Designing a minibinder against a bacterial ferredoxin-type protein

The starting design is a helical minibinder of 72 residues, set against a bacterial protein containing a 4Fe-4S ferredoxin-type domain. All structures here, and all gains, losses and ties, are computational estimates rather than measurements.

Target sequence: MRTLGRQHGIALPVVPREEEGMNQKEKKMLVVLDCCVGCHACEIACRQEHDLTHETGSKWCRVMTVKPRRVRDELYLDYFPTMCVHCDAPLCLESCPIGAITKREDGLVLVNGEKCNGCRLCISACPYGAMSFNEVTQAAGKCDFCLGRAEFGIEPSCVQHCIGGALRYVGPEELNEVTKGKHTAFFEKVCYASSQWKLVS

Starting design: MIEELIEELKEIIEARQNDPQYALLVRHNRKVLKQLQEMQGKSIEELSDEELMAFIPYRIIIHYNMQQVQAQ

Modelled complex:
Amino acid sequence: MRTLGRQHGIALPVVPREEEGMNQKEKKMLVVLDCCVGCHACEIACRQEHDLTHETGSKWCRVMTVKPRRVRDELYLDYFPTMCVHCDAPLCLESCPIGAITKREDGLVLVNGEKCNGCRLCISACPYGAMSFNEVTQAAGKCDFCLGRAEFGIEPSCVQHCIGGALRYVGPEELNEVTKGKHTAFFEKVCYASSQWKLVS
Amino acid sequence: MIEELIEELKEIIEARQNDPQYALLVRHNRKVLKQLQEMQGKSIEELSDEELMAFIPYRIIIHYNMQQVQAQ
């Protein structure tokens, strides 16, 4: 159950305003690897926001830990928050036999859980492991950049709860400012940034 | 390093290549394999900043998929 927003006398479904989608079109999830300490708060925040209880078996945000590596006699651990990158040519969409997955003009890839028949083909098709099956709803799901929060001008829950400031949901001006002097890797609507090339090699 | 990623990706492809359920994933992973092989043989000083940063997504994704294959 979502805890955001209060309804003031409105009982009808509210359709997100597509005219406001200009903010979504230019926005990217920025992951500043220098700032990630591997606390997993983003995973918990995502699960709470989207009601991904233990019974669902679903995760839409994951912090991966990569094996330690040695650089000049020092050991480094790499922590990588991951989520759906909202592909330009989504394999999940291509795999769906019933049209439950769409790509919006603002670049977001969305799953209509009410249309989903539970075949799981999209999960098998995703090269990033970004999709999960929900054992309670019997439908596939994935990160939607917290579109329901964006309707009210609120940043994604994973961003809000990232104490280290590693996760940011930003437009192009702030993206350029924060990444100045850093190495960047773009994955569609997700950008990874790091000050140290040694962390990426 | 590149060689290790290449070998892991080959294992992922081999594990899935005969299962029609994974046909789209295998198609994608073969394209990634070709991209990694084109960088093979370059020293770290020969790679552009963009090429170096491209390893982050490939390392994460390959590492995750290898764990899923090995977990059965």

The binder's second helix and the loop before it lie against the target's Leu91, Glu94, Ser95 and Ser124 to Pro127. Its third helix crosses a largely hydrophobic surface that includes the target's Met64, Phe80, Tyr128, Ala185 and Phe187. Each candidate modifies the best design so far, called the incumbent, and is compared with it.

The first candidate changes leucine 24 to phenylalanine, leucine 25 to isoleucine, phenylalanine 55 to histidine and isoleucine 61 to valine. In silico, its affinity declines steeply. In the incumbent, Leu24 rests on the target's Glu94, Ser95 and Ala125, Leu25 on its Pro127 and Ile61 on its Tyr128. Reshaping them together may spoil the fit, but no reliable pose emerges to show how.

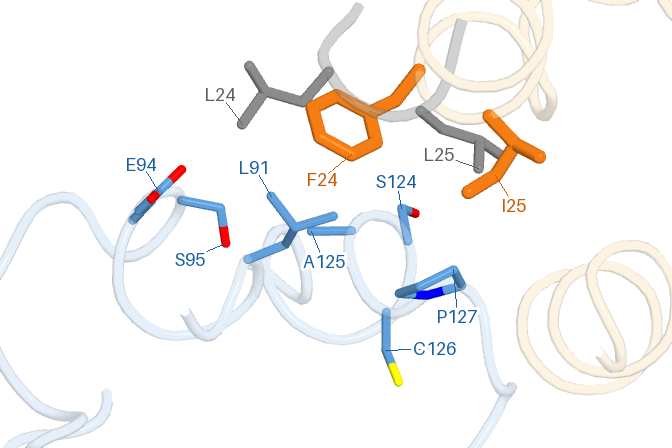
Leucine 24 to phenylalanine and leucine 25 to isoleucine near target Glu94, Ala125 and Pro127, with old side chains gray, new ones orange and target residues blue. Each close-up shows one of several predicted models, with close polar atoms joined by dashes; the text counts only contacts that most of the models share.

Next come leucine 24 to tyrosine and arginine 59 to tyrosine. The pair greatly weakens predicted affinity, and the binder cannot be placed with confidence. Removing Arg59 should ease repulsion from the target's Arg69, so suspicion falls on the ring at 24, which may be too bulky.

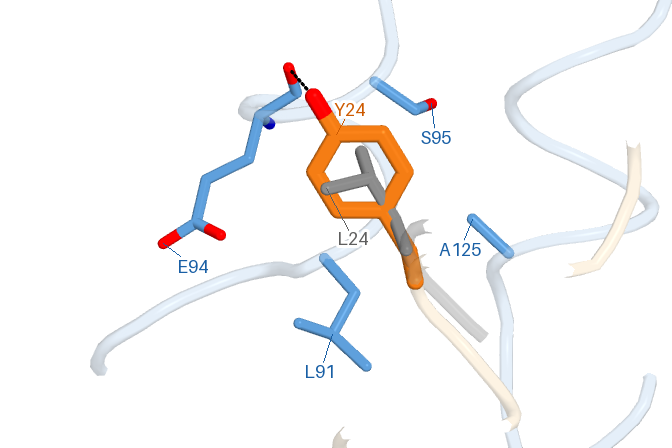
Leucine 24 to tyrosine beside target Leu91, Glu94, Ser95 and Ala125.

Changing tyrosine 22 to glycine, arginine 27 to glutamine, aspartate 49 to serine and isoleucine 61 to phenylalanine makes modelled binding much weaker. Phe61 reaches the target's Pro127 as well as Tyr128, but the binder shifts. It loses Tyr22's packing on target Ser124, Arg27's salt bridge to Glu94, Asp49's contact with His183 and Leu24's with Ala125.

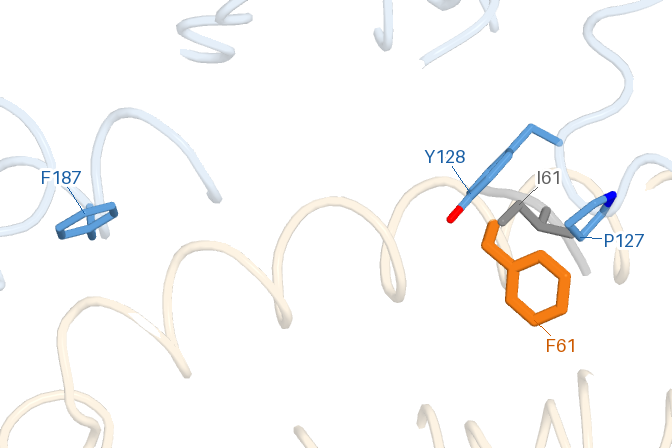
Isoleucine 61 to phenylalanine near target Pro127, Tyr128 and Phe187.

Should the binder carry leucine 52 to methionine and tyrosine 64 to arginine, its affinity is expected to fall. Residue 52 moves from the target's Val200 to Trp197. Arg64 hydrogen-bonds to target Thr82 and the Tyr128 backbone, but gives up the tyrosine's packing on Met64 and Gly129. It also brings positive charge near the target's Arg62, which may outweigh the new bonds.

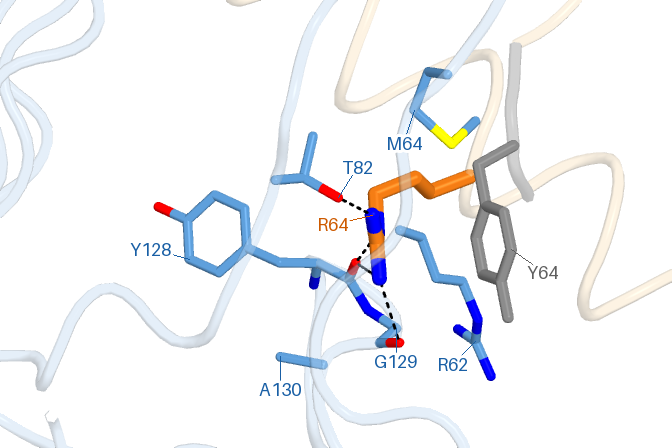
Tyrosine 64 to arginine among target Arg62, Met64, Thr82 and Tyr128.

In terms of predicted binding, combining leucine 25 to isoleucine, arginine 27 to aspartate, isoleucine 44 to valine and phenylalanine 55 to asparagine is a long step backward. No dependable pose is found. Aspartate would face the target's Glu94 with a like charge where arginine formed a salt bridge, a plausible but unproven cause.

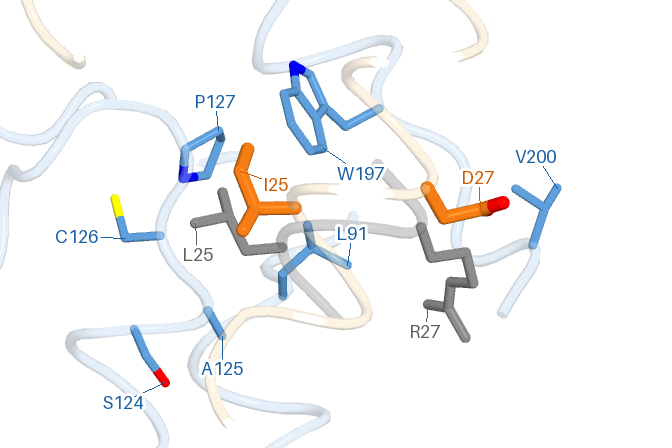
Leucine 25 to isoleucine and arginine 27 to aspartate, with target Leu91, Ala125 and Pro127.

The candidate with leucine 25 to valine, methionine 53 to serine, phenylalanine 55 to leucine and isoleucine 56 to valine shows a computed gain in affinity. Val56 leaves the target's Leu33, keeps Phe80, and picks up Ala185, Tyr192 and Trp197. Ser53 retains only target Ala185, Val25 adds Ala125, and Leu55 makes no lasting contact. Arg59 also no longer sits near the target's Arg69. Smaller side chains may let the third helix settle more snugly, though the credit cannot be divided. All four changes carry forward in the new incumbent.

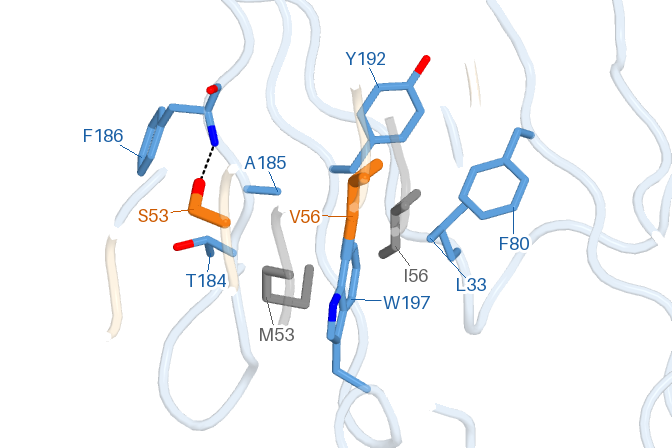
Isoleucine 56 to valine and methionine 53 to serine against target Phe80, Ala185, Tyr192 and Trp197.

With valine 56 to tyrosine and tyrosine 64 to asparagine, affinity in silico declines relative to this incumbent. Tyr56 meets the target's Leu33, Phe80 and Val200 but loses Ala185, Tyr192 and Trp197, suggesting that a ring does not fit where valine sat. Asn64 hydrogen-bonds to the target's Tyr128 backbone while leaving Gly129.

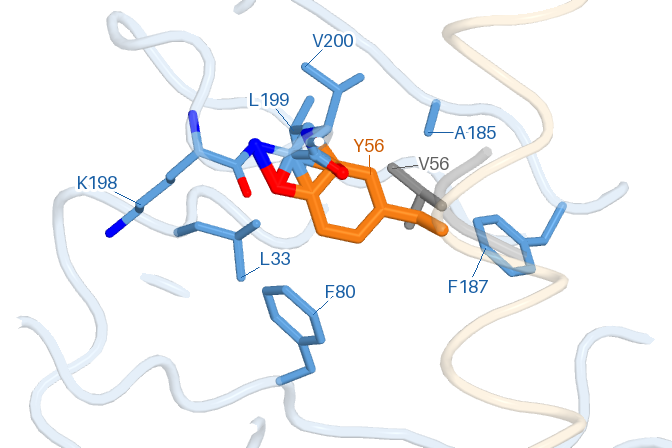
Valine 56 to tyrosine near target Leu33, Phe80, Ala185 and Val200.

Now take leucine 52 to tyrosine, valine 56 to threonine, isoleucine 60 to arginine and isoleucine 61 to alanine. Together they sharply weaken predicted affinity. The pose shifts, Thr56 only grazes the target's Phe80 and Leu199, and Ser53 leaves target Ala185. Arg60 bonds to the target's Met83 backbone but loses Tyr192. Polar groups probably suit this hydrophobic surface poorly.

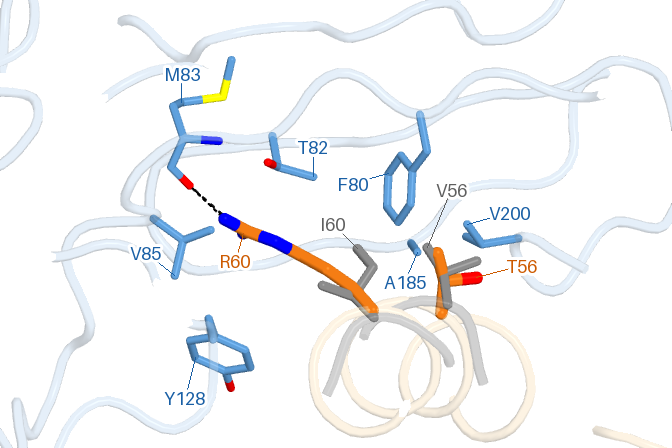
Isoleucine 60 to arginine and valine 56 to threonine near target Phe80, Thr82 and Met83.

Changing tyrosine 22 to arginine, serine 53 to threonine, valine 56 to proline and isoleucine 61 to valine makes computed binding far weaker, with no trustworthy pose. Proline lacks the backbone NH that a helix uses for hydrogen bonding, so it may distort the segment facing the target's Phe80 and Tyr192.

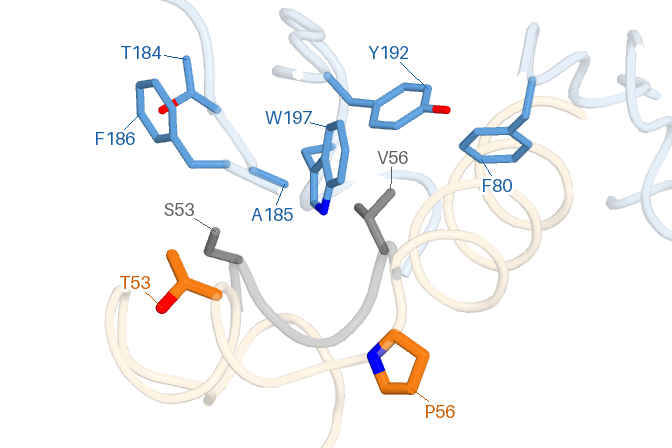
Valine 56 to proline and serine 53 to threonine, laid onto the earlier pose near target Phe80, Ala185 and Tyr192.

Should the binder carry methionine 1 to leucine and glutamate 8 to lysine, its affinity is expected to hold about steady. Leu1 rests on the target's Ser201, while the salt bridge from Glu8 to target Lys67 disappears. Either both matter little or their effects cancel, and the incumbent stays.

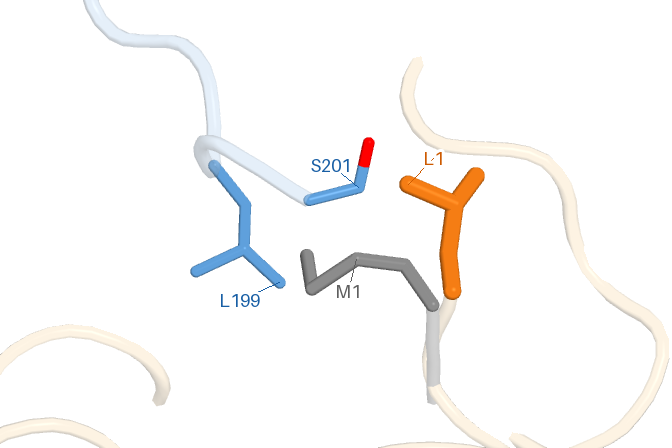
Methionine 1 to leucine beside target Leu199 and Ser201.

For modelled binding, the combination of arginine 27 to alanine, leucine 52 to isoleucine, arginine 59 to leucine and tyrosine 64 to leucine is a major setback. No convincing pose remains. Residues 52 and 59 only brushed the target, so the likelier costs are the salt bridge to its Glu94 and the ring against its Tyr128 and Gly129.

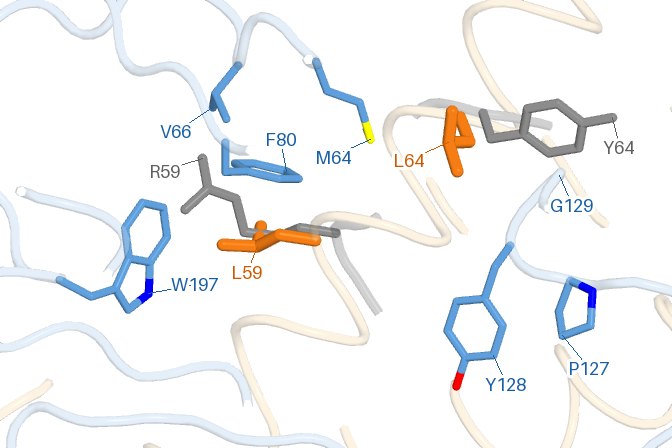
Tyrosine 64 to leucine and arginine 59 to leucine near target Met64, Val66, Tyr128 and Gly129.

The candidate with glutamine 21 to isoleucine, serine 53 to tyrosine, proline 57 to glutamine and tyrosine 64 to histidine shows a predicted loss in affinity. Gln57 and His64 gain hydrogen bonds to the target's Tyr128 and Gly129 backbone, respectively, but Ile21 cannot keep the one to Ser124. Val56 also loses target Tyr192 and Ile60 loses Thr82, perhaps because larger residues at 53 and 57 prop the helix away.

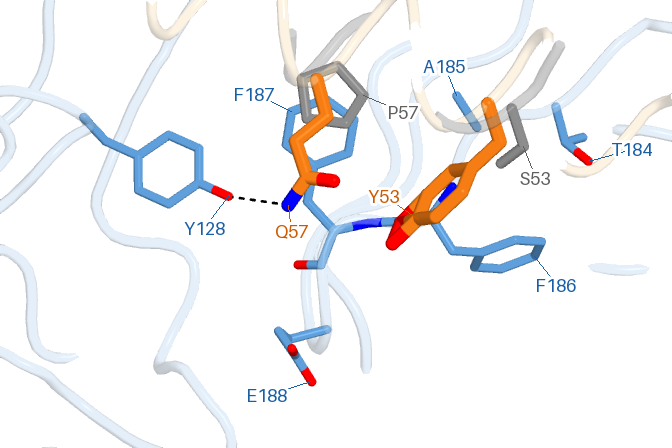
Serine 53 to tyrosine and proline 57 to glutamine near target Tyr128, Ala185 and Phe187.

With valine 25 to leucine and glutamine 68 to arginine, affinity in silico improves. The restored Leu25 stays on the target's Pro127 but leaves Ala125. Gln68 made no consistent contact, whereas the longer arginine donates a hydrogen bond to the target's Ile123 backbone. Ile60 also gains target Phe187. The new bond is an appealing explanation, though neither change is tested alone. Both pass into the new incumbent.

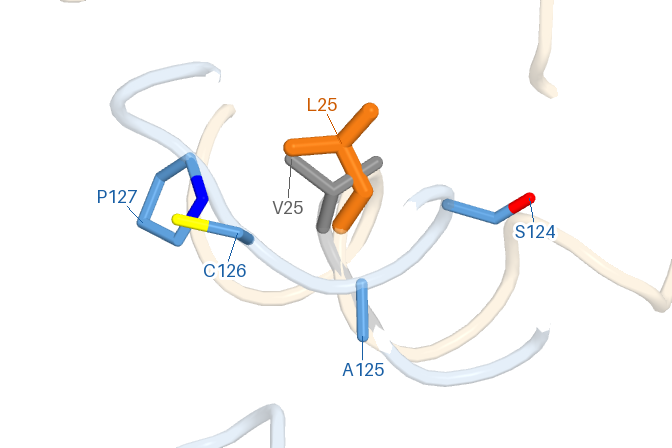
Valine 25 to leucine beside target Ala125 and Pro127.

Consider tyrosine 22 to alanine, leucine 24 to phenylalanine, leucine 25 to glutamate and isoleucine 60 to valine. This set severely weakens predicted affinity and leaves the pose uncertain. It puts a charge where leucine covered the target's Pro127, again places a ring at 24, and shortens a side chain that spanned target Met64, Phe80, Thr82, Phe187 and Tyr192. Any of these could contribute.

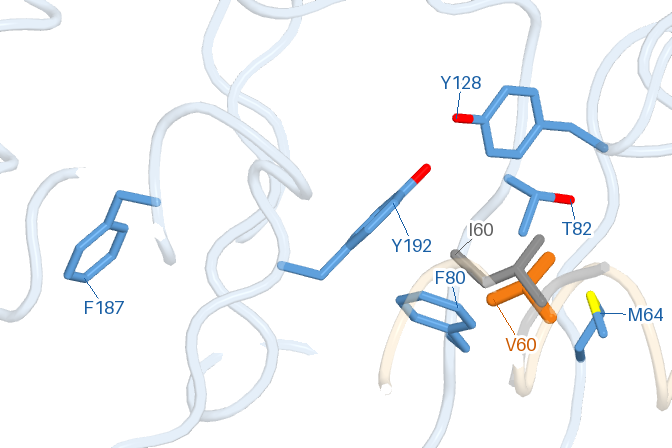
Isoleucine 60 to valine among target Met64, Phe80, Thr82, Phe187 and Tyr192.

Changing serine 53 to asparagine and tyrosine 64 to arginine makes modelled binding much weaker. In the incumbent, Tyr64 lies against the target's Arg62, Tyr128 and Gly129 and hydrogen-bonds to Thr82. The candidate adopts a different pose, with Arg64 paired to target Asp34 and Asn53 off Ala185. That salt bridge accompanies the loss of the earlier fit and apparently cannot repay it.

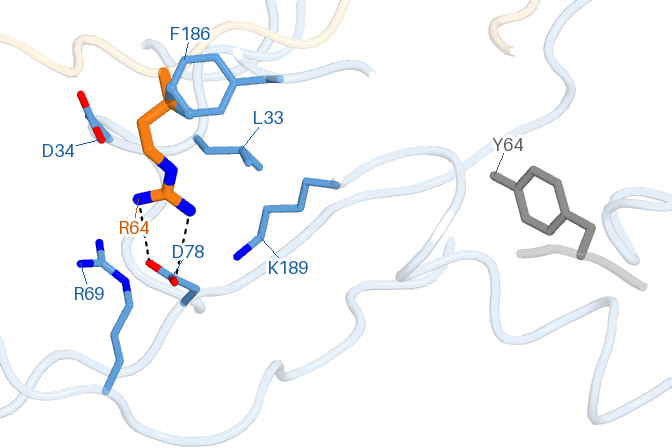
Tyrosine 64 to arginine, with the old binder laid onto the new pose near target Leu33 and Asp34.

Should the binder carry histidine 28 to isoleucine and arginine 59 to threonine, its affinity is expected to fall steeply. There is no reliable pose to inspect. His28 lay on the target's Leu91 and Pro127, while Arg59 scarcely touched the target. Both replacements branch near the backbone, which may also destabilize their helices.

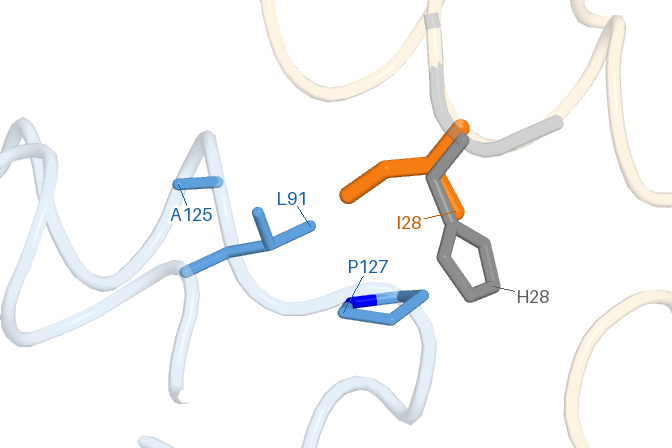
Histidine 28 to isoleucine, laid onto the earlier pose near target Leu91, Ala125 and Pro127.

In terms of predicted binding, serine 53 to asparagine with proline 57 to arginine is a step backward. Asn53 adds a hydrogen bond to the target's Phe186 backbone, and Arg57 reaches Tyr128. Yet Val56 again loses target Tyr192 and Ile60 loses Thr82, supporting the idea that bulk here disturbs neighboring packing.

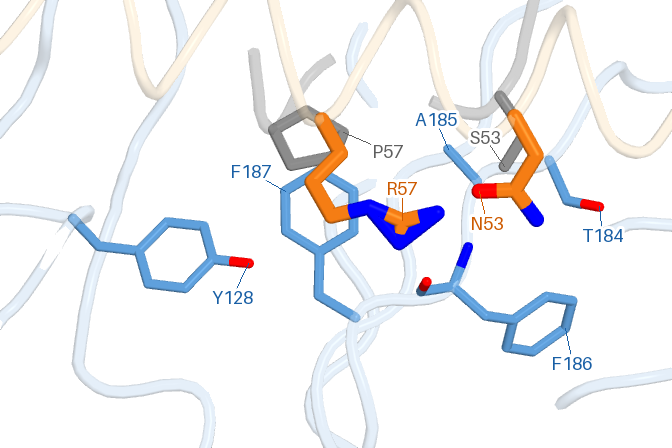
Serine 53 to asparagine and proline 57 to arginine near target Tyr128, Phe186 and Phe187.

The candidate with tyrosine 22 to phenylalanine, histidine 28 to tyrosine, isoleucine 44 to arginine and tyrosine 64 to asparagine shows a computed loss in affinity. Phe22 and Tyr28 preserve the old packing, Tyr28 adds a hydrogen bond to the target's Tyr128, and Arg44 only skims the surface. Asn64 bonds to the target's Tyr128 backbone but abandons Arg62, Thr82 and Gly129, probably the main cost.

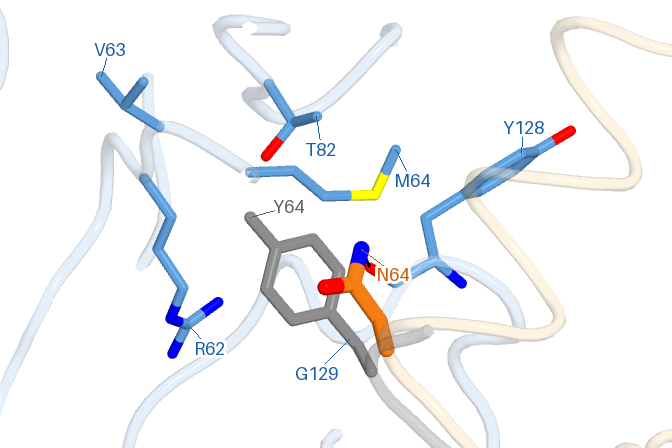
Tyrosine 64 to asparagine among target Arg62, Thr82, Tyr128 and Gly129.

The best design overall differs from the start by methionine 53 to serine, phenylalanine 55 to leucine, isoleucine 56 to valine and glutamine 68 to arginine. It is predicted to bind far better than the start, with a confidently modelled interface.

Final design: MIEELIEELKEIIEARQNDPQYALLVRHNRKVLKQLQEMQGKSIEELSDEELSALVPYRIIIHYNMQRVQAQ

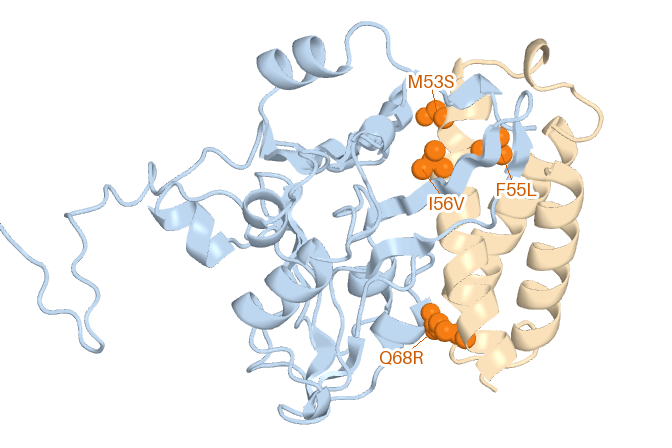
The final complex, with the target pale blue, the binder pale orange and side chains that differ from the start as orange spheres.

The predictions favor a closely fitting third helix. Binder Val56 and Ile60 supply compact hydrophobic groups for the target surface around Phe80 and Tyr192, while small Ser53 and Pro57 sit over its Ala185 and Phe187. Binder Ile61 covers target Pro127 and Tyr128, Tyr64 offers both a broad ring and a hydroxyl for target Thr82, and Asn65 and Arg68 bond to the target's backbone. On the other side, the predictions favor binder Gln21 and Tyr22 at target Ser124, leucines at 24 and 25, Arg27 opposite target Glu94, and His28 against target Leu91 and Pro127.

They disfavor rings at binder positions 24 and 56, polar groups at 56 and 60, extra bulk at 53 and 57, and replacing Arg27, Ile61 or Tyr64. Because the changes always come in groups, these preferences are inferences. Most consistently, a new hydrogen bond does not appear to pay for the packing it displaces.